# Nanobody edits at the interface with a terminase small subunit

Target, the terminase small subunit from unclassified Dolichocephalovirinae (possibly one domain of it): MAKTAAARAKAAPANIVRGPARAESDSRSTEVAVPAAPAILTPEDFRTIGEALNGTHWQADIAKLLLCSKSQVTRYLNKSRGLTPLVARQMREILLDRIAELATLLEMEGMPNAESDETQDAIRTILTVCDDLQQQKA

Starting nanobody binder, numbered sequentially: EVQLVESGGGLVQPGGSLRLSCAASGYSFSSLNMGWYRQAPGKGREFVAAILIDGGTDYADSVKGRFTISRDNSKNTVYLQMNSLRAEDTAVYYCAALRVGRGIKQYWGQGTQVTVSS

Predicted structure:
């Protein structure tokens, strides 16, 4: 397995629950379908993502990306309007776009090691993974 | 490639009504969030209204209660019903679409002029 060059984001890792109880029947592996539980961001999650993407004054920028009013962003944050799975998918897509964008900055003129094989391989890998993840449905 | 064509703009008296339409093609319409923006002379584009894939709606404070956005997925069309029009509603109105999936991408129409004048 080649070393991955991806740096971990500093977001706190979510609890990942894997490995449902295994029966001796192996042909019915639960890995065949990952449950498509509705993904809904809390207002705190929504703020965390917005701030990570655009800093302290992030709300107007996120509203522009979502084609919604800044007031709508405020309503998500103060629970006047519930966040929906649609909004969660939209925020996921924005995150993946940003990851891809940031990865290309590693090859900017003047960036240390921009031309090294390791850096170029890492950029290519990140872009490929982002593309793959963006093609996932639900 | 999403294509958006607005229609229904025109000249109207203050207090009057006008209905804008925007026909979308080139993508599954039921998978697009749709919206309207406007740009008055000398100003930047501003948000007017949006209607999401799930039917949720959003309005700028300046138009809330007077404008209604709706969509007809069988006609691939979004509408903006504008009532109680005021001089400050004068602008070019742009239809916008947000494609979600395979990234986020915005699409814009060419705009339709709305003029509110005596």

All structures, like every gain, loss or lack of change, were computational estimates rather than measurements.

## CDR2 and CDR1 near target Leu86 and Gln90

The first step, p.Asp54Thr in the binder's CDR2, was strongly disfavored by the calculation. Asp54 had rested against target Leu86, whereas the variant could not be placed reliably. That contact alone did not explain so large a loss, and the starting design remained the incumbent.

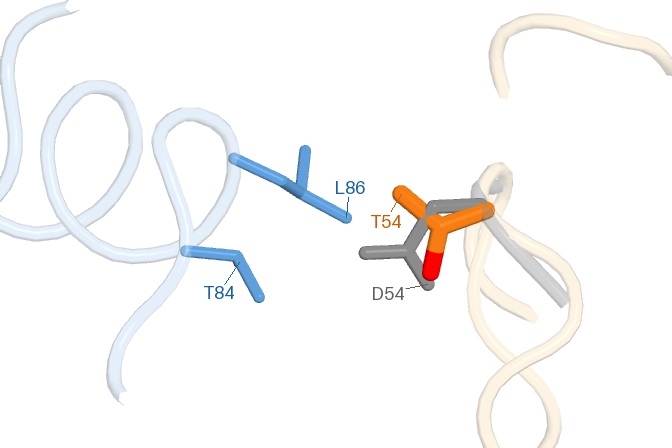
The p.Asp54Thr variant on the earlier pose near target Thr84 and Leu86, with the old side chain gray, the new one orange and target residues blue. In every panel, a dashed line is a polar contact in that particular model; the text follows the consensus of the predictions, so the two can differ.

With p.Asn33Asp in CDR1, predicted affinity decreased sharply. Asn33 had hydrogen-bonded to target Gln90, and no dependable pose emerged for the variant. Aspartate keeps the shape but trades a hydrogen-bond donor for a charge, which may have suited this site poorly.

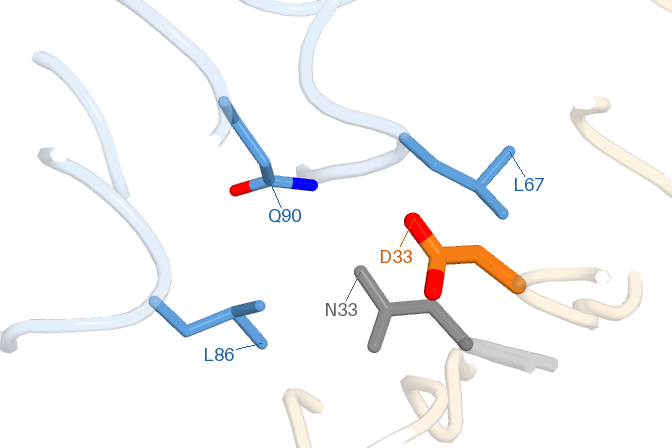
The p.Asn33Asp edit with target Leu67, Leu86 and Gln90.

## CDR3 beside target Glu93

The CDR3 edit p.Gly103Lys left predicted affinity about level and was not kept. The backbone hydrogen bond to target Glu93 passed from binder Gly103 to Gly101, and binder Asn33 lost its bond to target Gln90. The lysine only grazed target Asp97 and Gln134, forming no salt bridge.

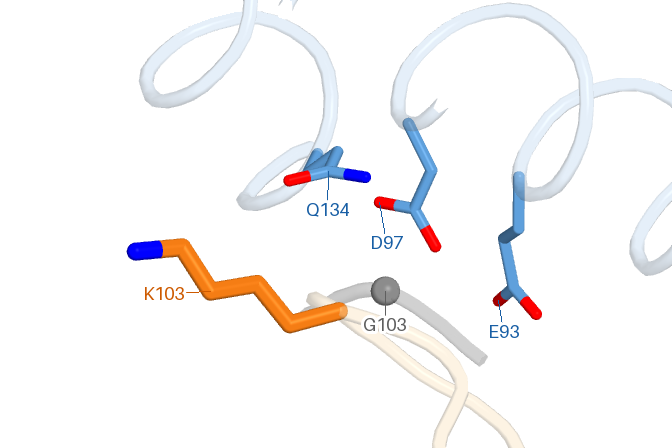
The p.Gly103Lys edit with target Glu93, Asp97 and Gln134.

At the same position, p.Gly103Leu weakened the modelled interaction. Leucine likewise skimmed target Asp97 and Gln134, polar partners that offer little to a hydrophobic group. This time nothing replaced the backbone bond to target Glu93, and binder Val100 lost contact with target Gln90.

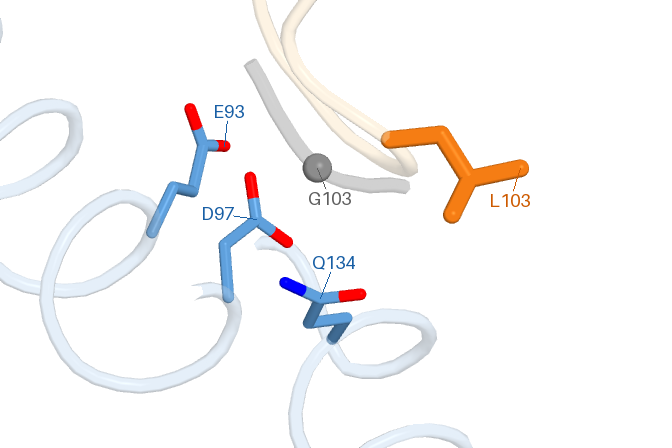
The p.Gly103Leu edit with target Glu93, Asp97 and Gln134.

## CDR2 at target Ser69, Arg75 and Leu86

Predicted affinity fell steeply with p.Asp58Glu. Binder Asp58 had hydrogen-bonded to the backbone and side chain of target Ser69, lain against Gln72 and formed a salt bridge with Arg75. Glutamate preserved the charge yet gave no reliable pose, suggesting that this network depended on aspartate's exact reach.

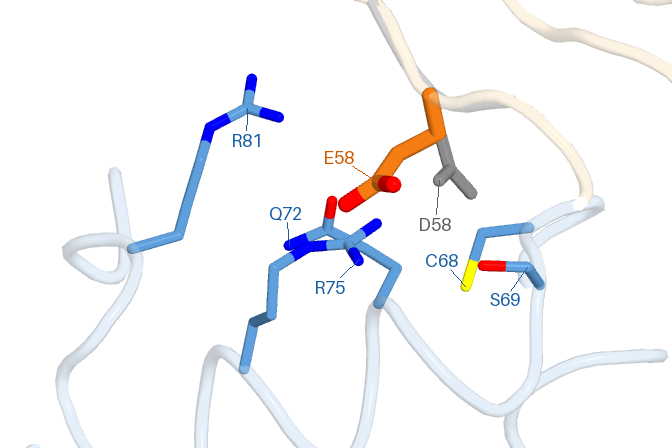
The p.Asp58Glu variant on the earlier pose, with target Ser69, Gln72 and Arg75.

The next step, p.Leu52Asp in CDR2, was favored by the calculation and became the incumbent. Aspartate lay against target Leu86, as leucine had. Binder Gly101 took over the backbone bond to target Glu93 from Gly103, while binder Asn33 and Val100 let go of target Gln90. A similar rearrangement had accompanied the neutral p.Gly103Lys, so the contacts did not clearly explain the gain.

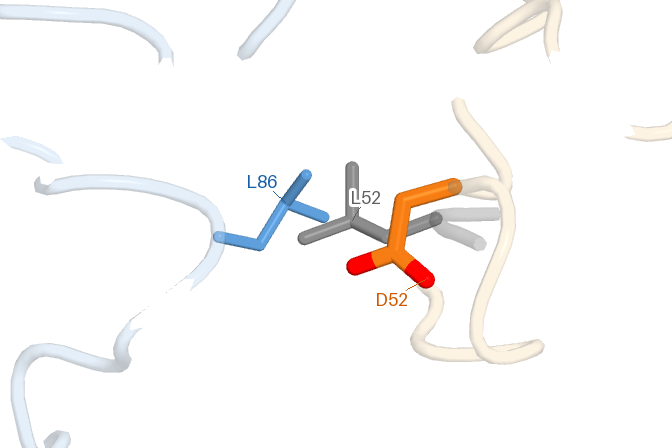
The p.Leu52Asp edit beside target Leu86.

## CDR3 along the target helix around Glu93

On the Asp52 background, p.Arg99Asn decreased predicted affinity. Binder Arg99 had only brushed target Glu93, but asparagine made no lasting contact, and the bond from binder Gly101 to that glutamate disappeared. The positive charge may have helped hold the loop near this acidic surface.

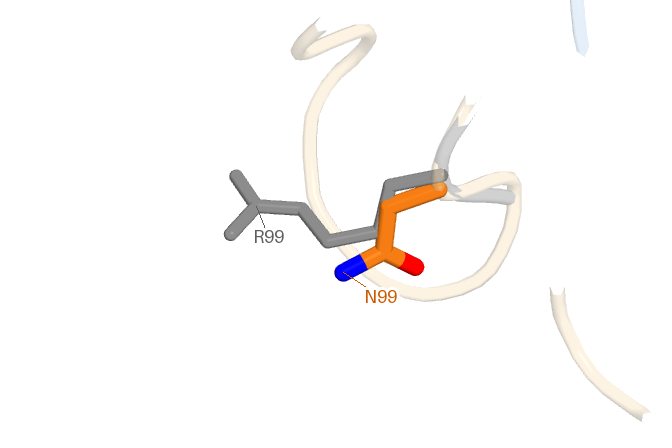
The p.Arg99Asn edit, with no target residue near enough to be drawn.

The calculation was indifferent to p.Arg102His. Marginal contacts with target Glu93 and Gln134 gave way to a hydrogen bond from histidine to target Gln135. This bond apparently added little, and the incumbent kept its arginine.

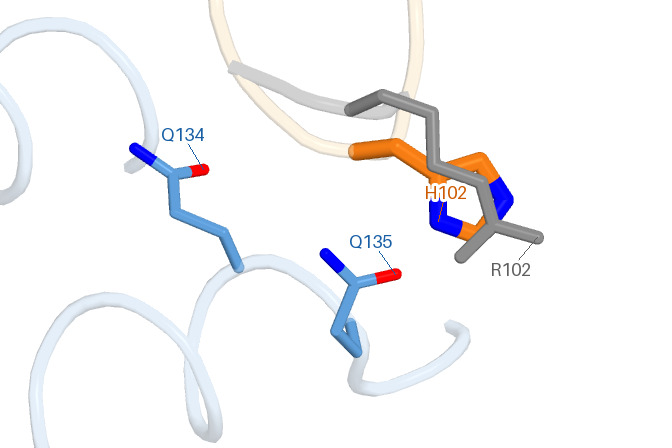
The p.Arg102His edit with target Gln134 and Gln135.

After p.Ile104Leu, the modelled interaction was about as strong as before. Both isomers nestled against target Gln90, Glu93 and Ile94, although the backbone hydrogen bond moved from target Asp97 to Glu93. Binder Asn33 and Gly103 regained their original bonds without evident benefit, and the edit was not retained.

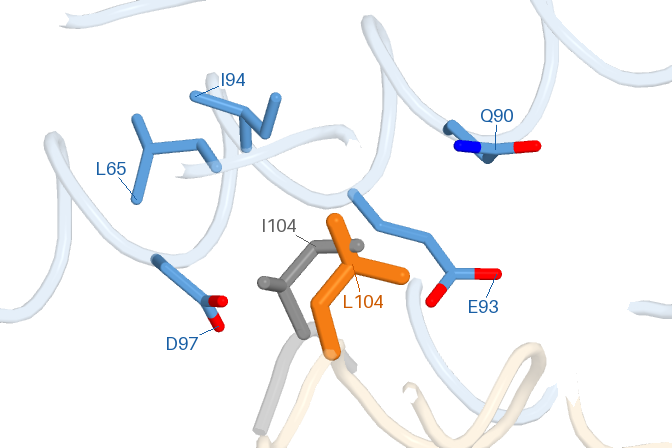
The p.Ile104Leu edit with target Gln90, Glu93, Ile94 and Asp97.

With p.Ile104Tyr, predicted affinity increased, and the edit joined Asp52 in the incumbent. Tyrosine gave up isoleucine's contact with target Gln90 and backbone bond to Asp97, but lay across target Leu65, Glu93, Ile94 and Asp97. It also hydrogen-bonded to the backbone of target Leu65, as binder Gln106 now did. A long aromatic side chain with a polar tip probably helped by bridging these helical segments.

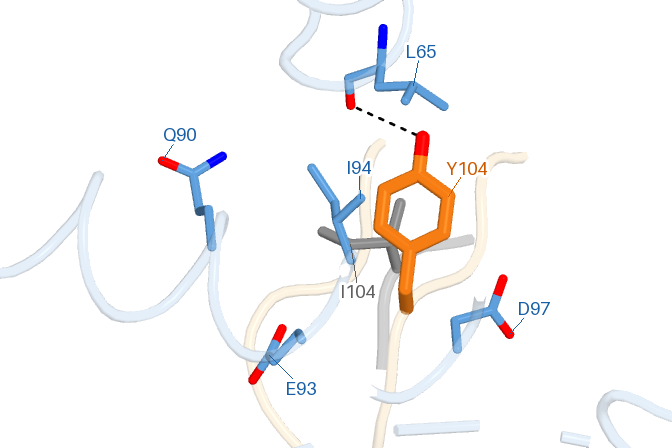
The p.Ile104Tyr edit with target Leu65, Glu93, Ile94 and Asp97.

## CDR3 and CDR2 at the margins of the interface

The CDR3 edit p.Gly103Ser was disfavored by the calculation. In the incumbent, Gly103 made only glancing contact with target Glu93 and Gln134, whereas serine settled against Gln134. The added contact did not account for the decrease, which may have reflected lost backbone freedom.

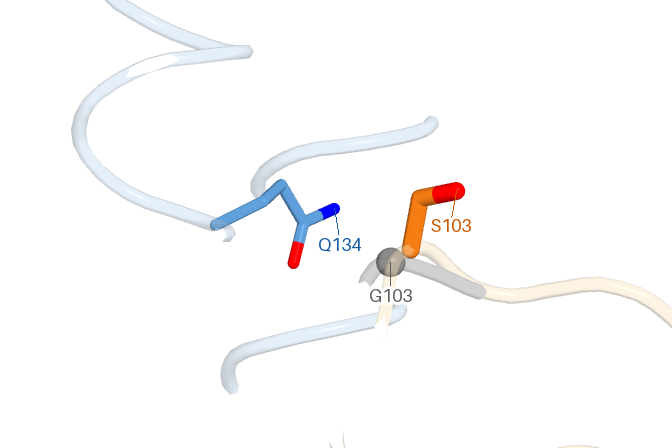
The p.Gly103Ser edit beside target Gln134.

In CDR2, p.Tyr59Thr left predicted affinity essentially unchanged and was not carried forward. Tyrosine had scarcely reached target Ser69 and threonine made no persistent contact, so the ring seemed to contribute little.

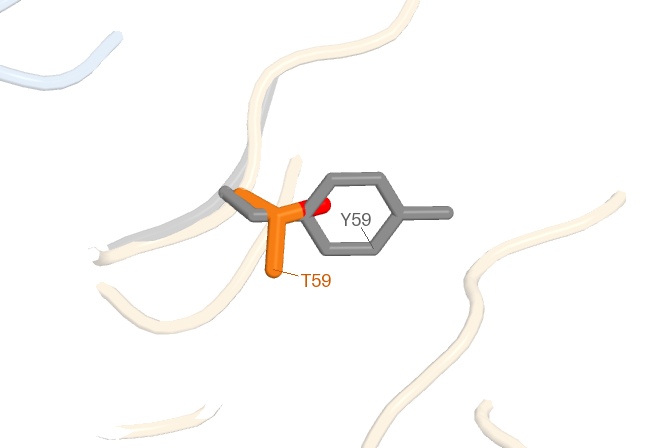
The p.Tyr59Thr edit, with no target residue within drawing range.

The modelled interaction became weaker with p.Gly103Tyr. Unlike glycine, tyrosine hydrogen-bonded to target Asp131 and Gln135 and leaned on Asp131 and Gln134, while binder Arg102 gained a backbone bond to target Glu93. These additions may have been outweighed by a cost to the loop's conformation.

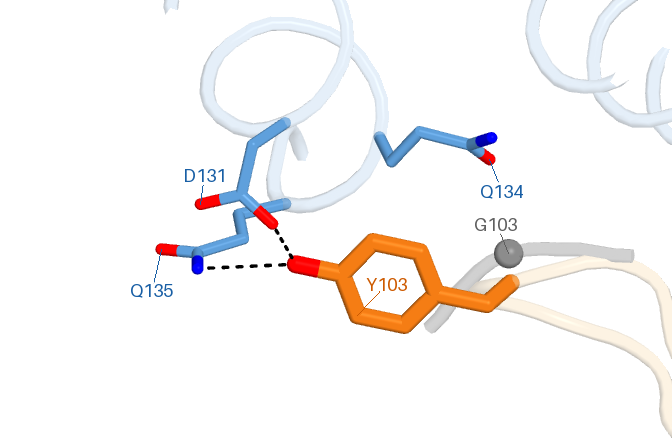
The p.Gly103Tyr edit with target Asp131, Gln134 and Gln135.

## CDR3 near target Leu67 and Asp97

The edit p.Leu98Ile was neutral in the calculation, and the incumbent stood. Either side chain covered target Leu66 and Leu67, although binder Gln106 lost its bond to the backbone of target Leu65. This hydrophobic patch appeared to accept either branching pattern.

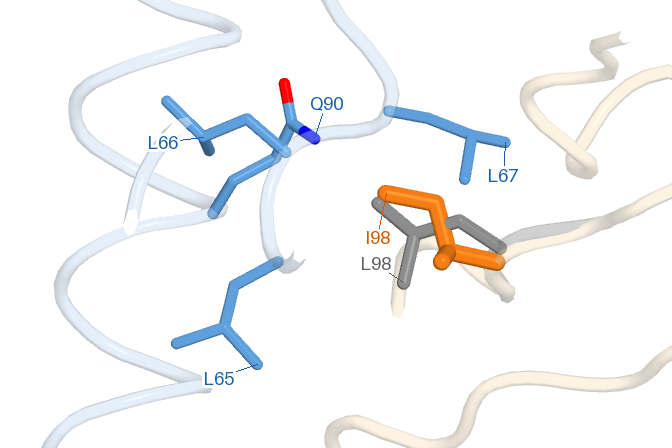
The p.Leu98Ile edit with target Leu65, Leu66 and Leu67.

A large decrease in predicted affinity followed p.Gly103Asp. Aspartate merely grazed target Asp97, while binder Ala96 lost contact with target Leu67, binder Val100 left target Leu86, and binder Tyr104 lost its bond to target Leu65. Repulsion from the acidic helix may have compounded the loss of glycine's flexibility.

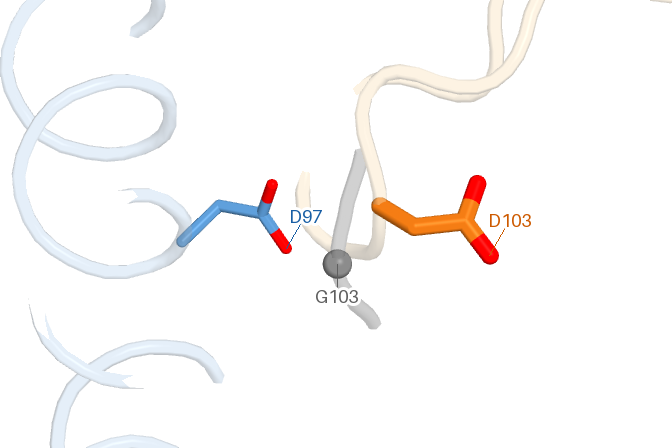
The p.Gly103Asp edit near target Asp97, with the old binder laid onto the new pose.

Its amide counterpart, p.Gly103Asn, made the modelled interaction much weaker. Asparagine hardly reached target Gln134. Binder Arg102 gained a salt bridge with target Asp131, but the same Ala96 and Val100 contacts were lost, along with the bond from binder Gly101 to target Glu93. Since asparagine is uncharged, a disturbed loop seemed a likelier shared cause than charge alone.

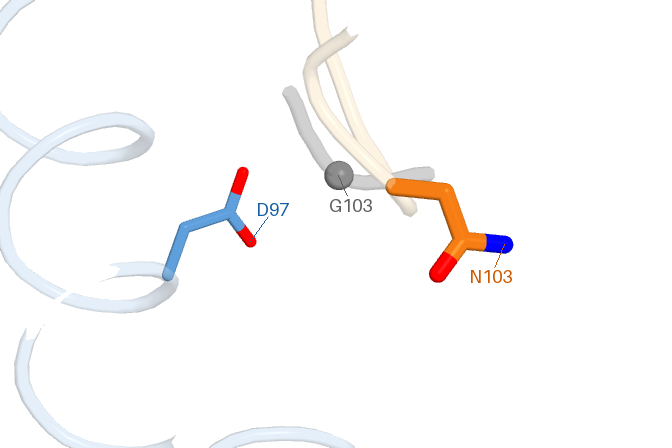
The p.Gly103Asn edit near target Asp97, with the old binder superposed on the new pose.

## Polar contacts along target Lys64 to Ser69

The calculation strongly disfavored p.Asp58Gly in CDR2. Glycine removed the side chain that had engaged target Ser69, Gln72 and Arg75, and the variant had no trustworthy placement. Together with the glutamate result, this pointed to a need for a precisely positioned carboxylate.

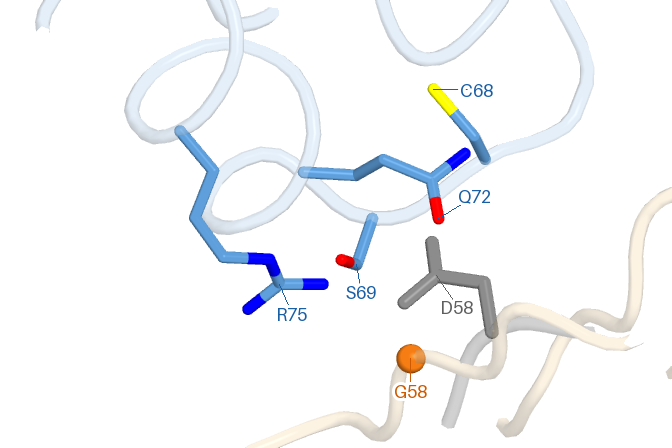
The p.Asp58Gly edit with target Cys68, Ser69, Gln72 and Arg75.

In CDR3, p.Gln106Glu lowered predicted affinity. Glutamine had hydrogen-bonded to the backbone of target Lys64 and Leu65, whereas glutamate held no stable contact, plausibly because it cannot donate to backbone carbonyls. Binder Tyr104 also lost its bond to target Leu65, and binder Ala50 replaced Ala96 against target Leu67.

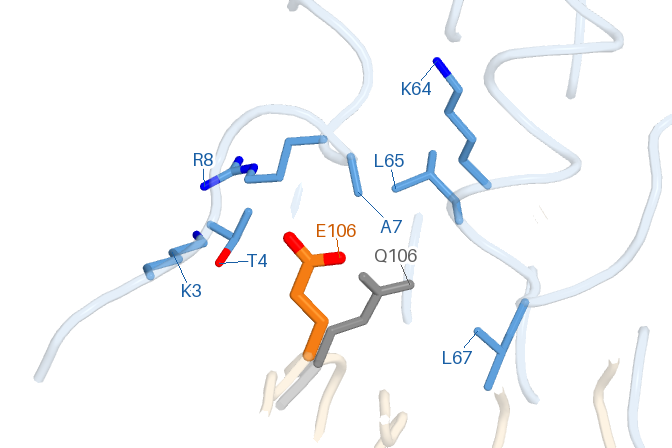
The p.Gln106Glu edit with target residues including Lys64, Leu65 and Leu67.

## The whole interface

The best design carried p.Leu52Asp and p.Ile104Tyr. The calculation strongly favored it over the starting nanobody, although its interface was predicted with only moderate confidence.

Final sequence: EVQLVESGGGLVQPGGSLRLSCAASGYSFSSLNMGWYRQAPGKGREFVAAIDIDGGTDYADSVKGRFTISRDNSKNTVYLQMNSLRAEDTAVYYCAALRVGRGYKQYWGQGTQVTVSS

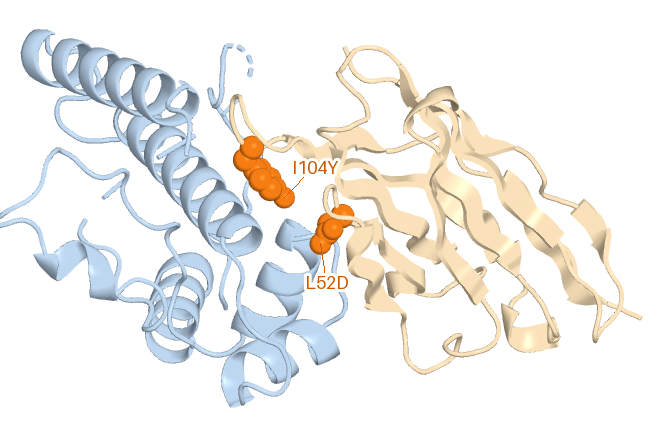
The final complex, with the target pale blue, the binder pale orange and the side chains from p.Leu52Asp and p.Ile104Tyr as orange spheres.

The predictions favored a binder with aspartate at 58 to meet target Ser69 and Arg75, tyrosine at 104 to span target Leu65 and the Glu93 helix, and glutamine at 106 to bond with the target backbone. Target residues Leu66 to Ser69 were covered by binder Tyr37, Phe47, Ala96 and an aliphatic side chain at 98, either leucine or isoleucine. Beside target Leu86, which binder Ile53 and Val100 also contacted, aspartate was preferred to leucine at binder position 52.

The predictions also favored keeping binder Asn33, Asp54 and Arg99, while positions 59 and 102 tolerated the edits tried. Nothing improved on binder Gly103, and only lysine matched it, on the starting background, perhaps because nearby target acids offset the cost of a side chain. By these estimates, the changes to avoid were lengthening or removing the side chain at binder position 58, placing an acid at 33, 103 or 106, and trading Gly103 for extra peripheral contacts.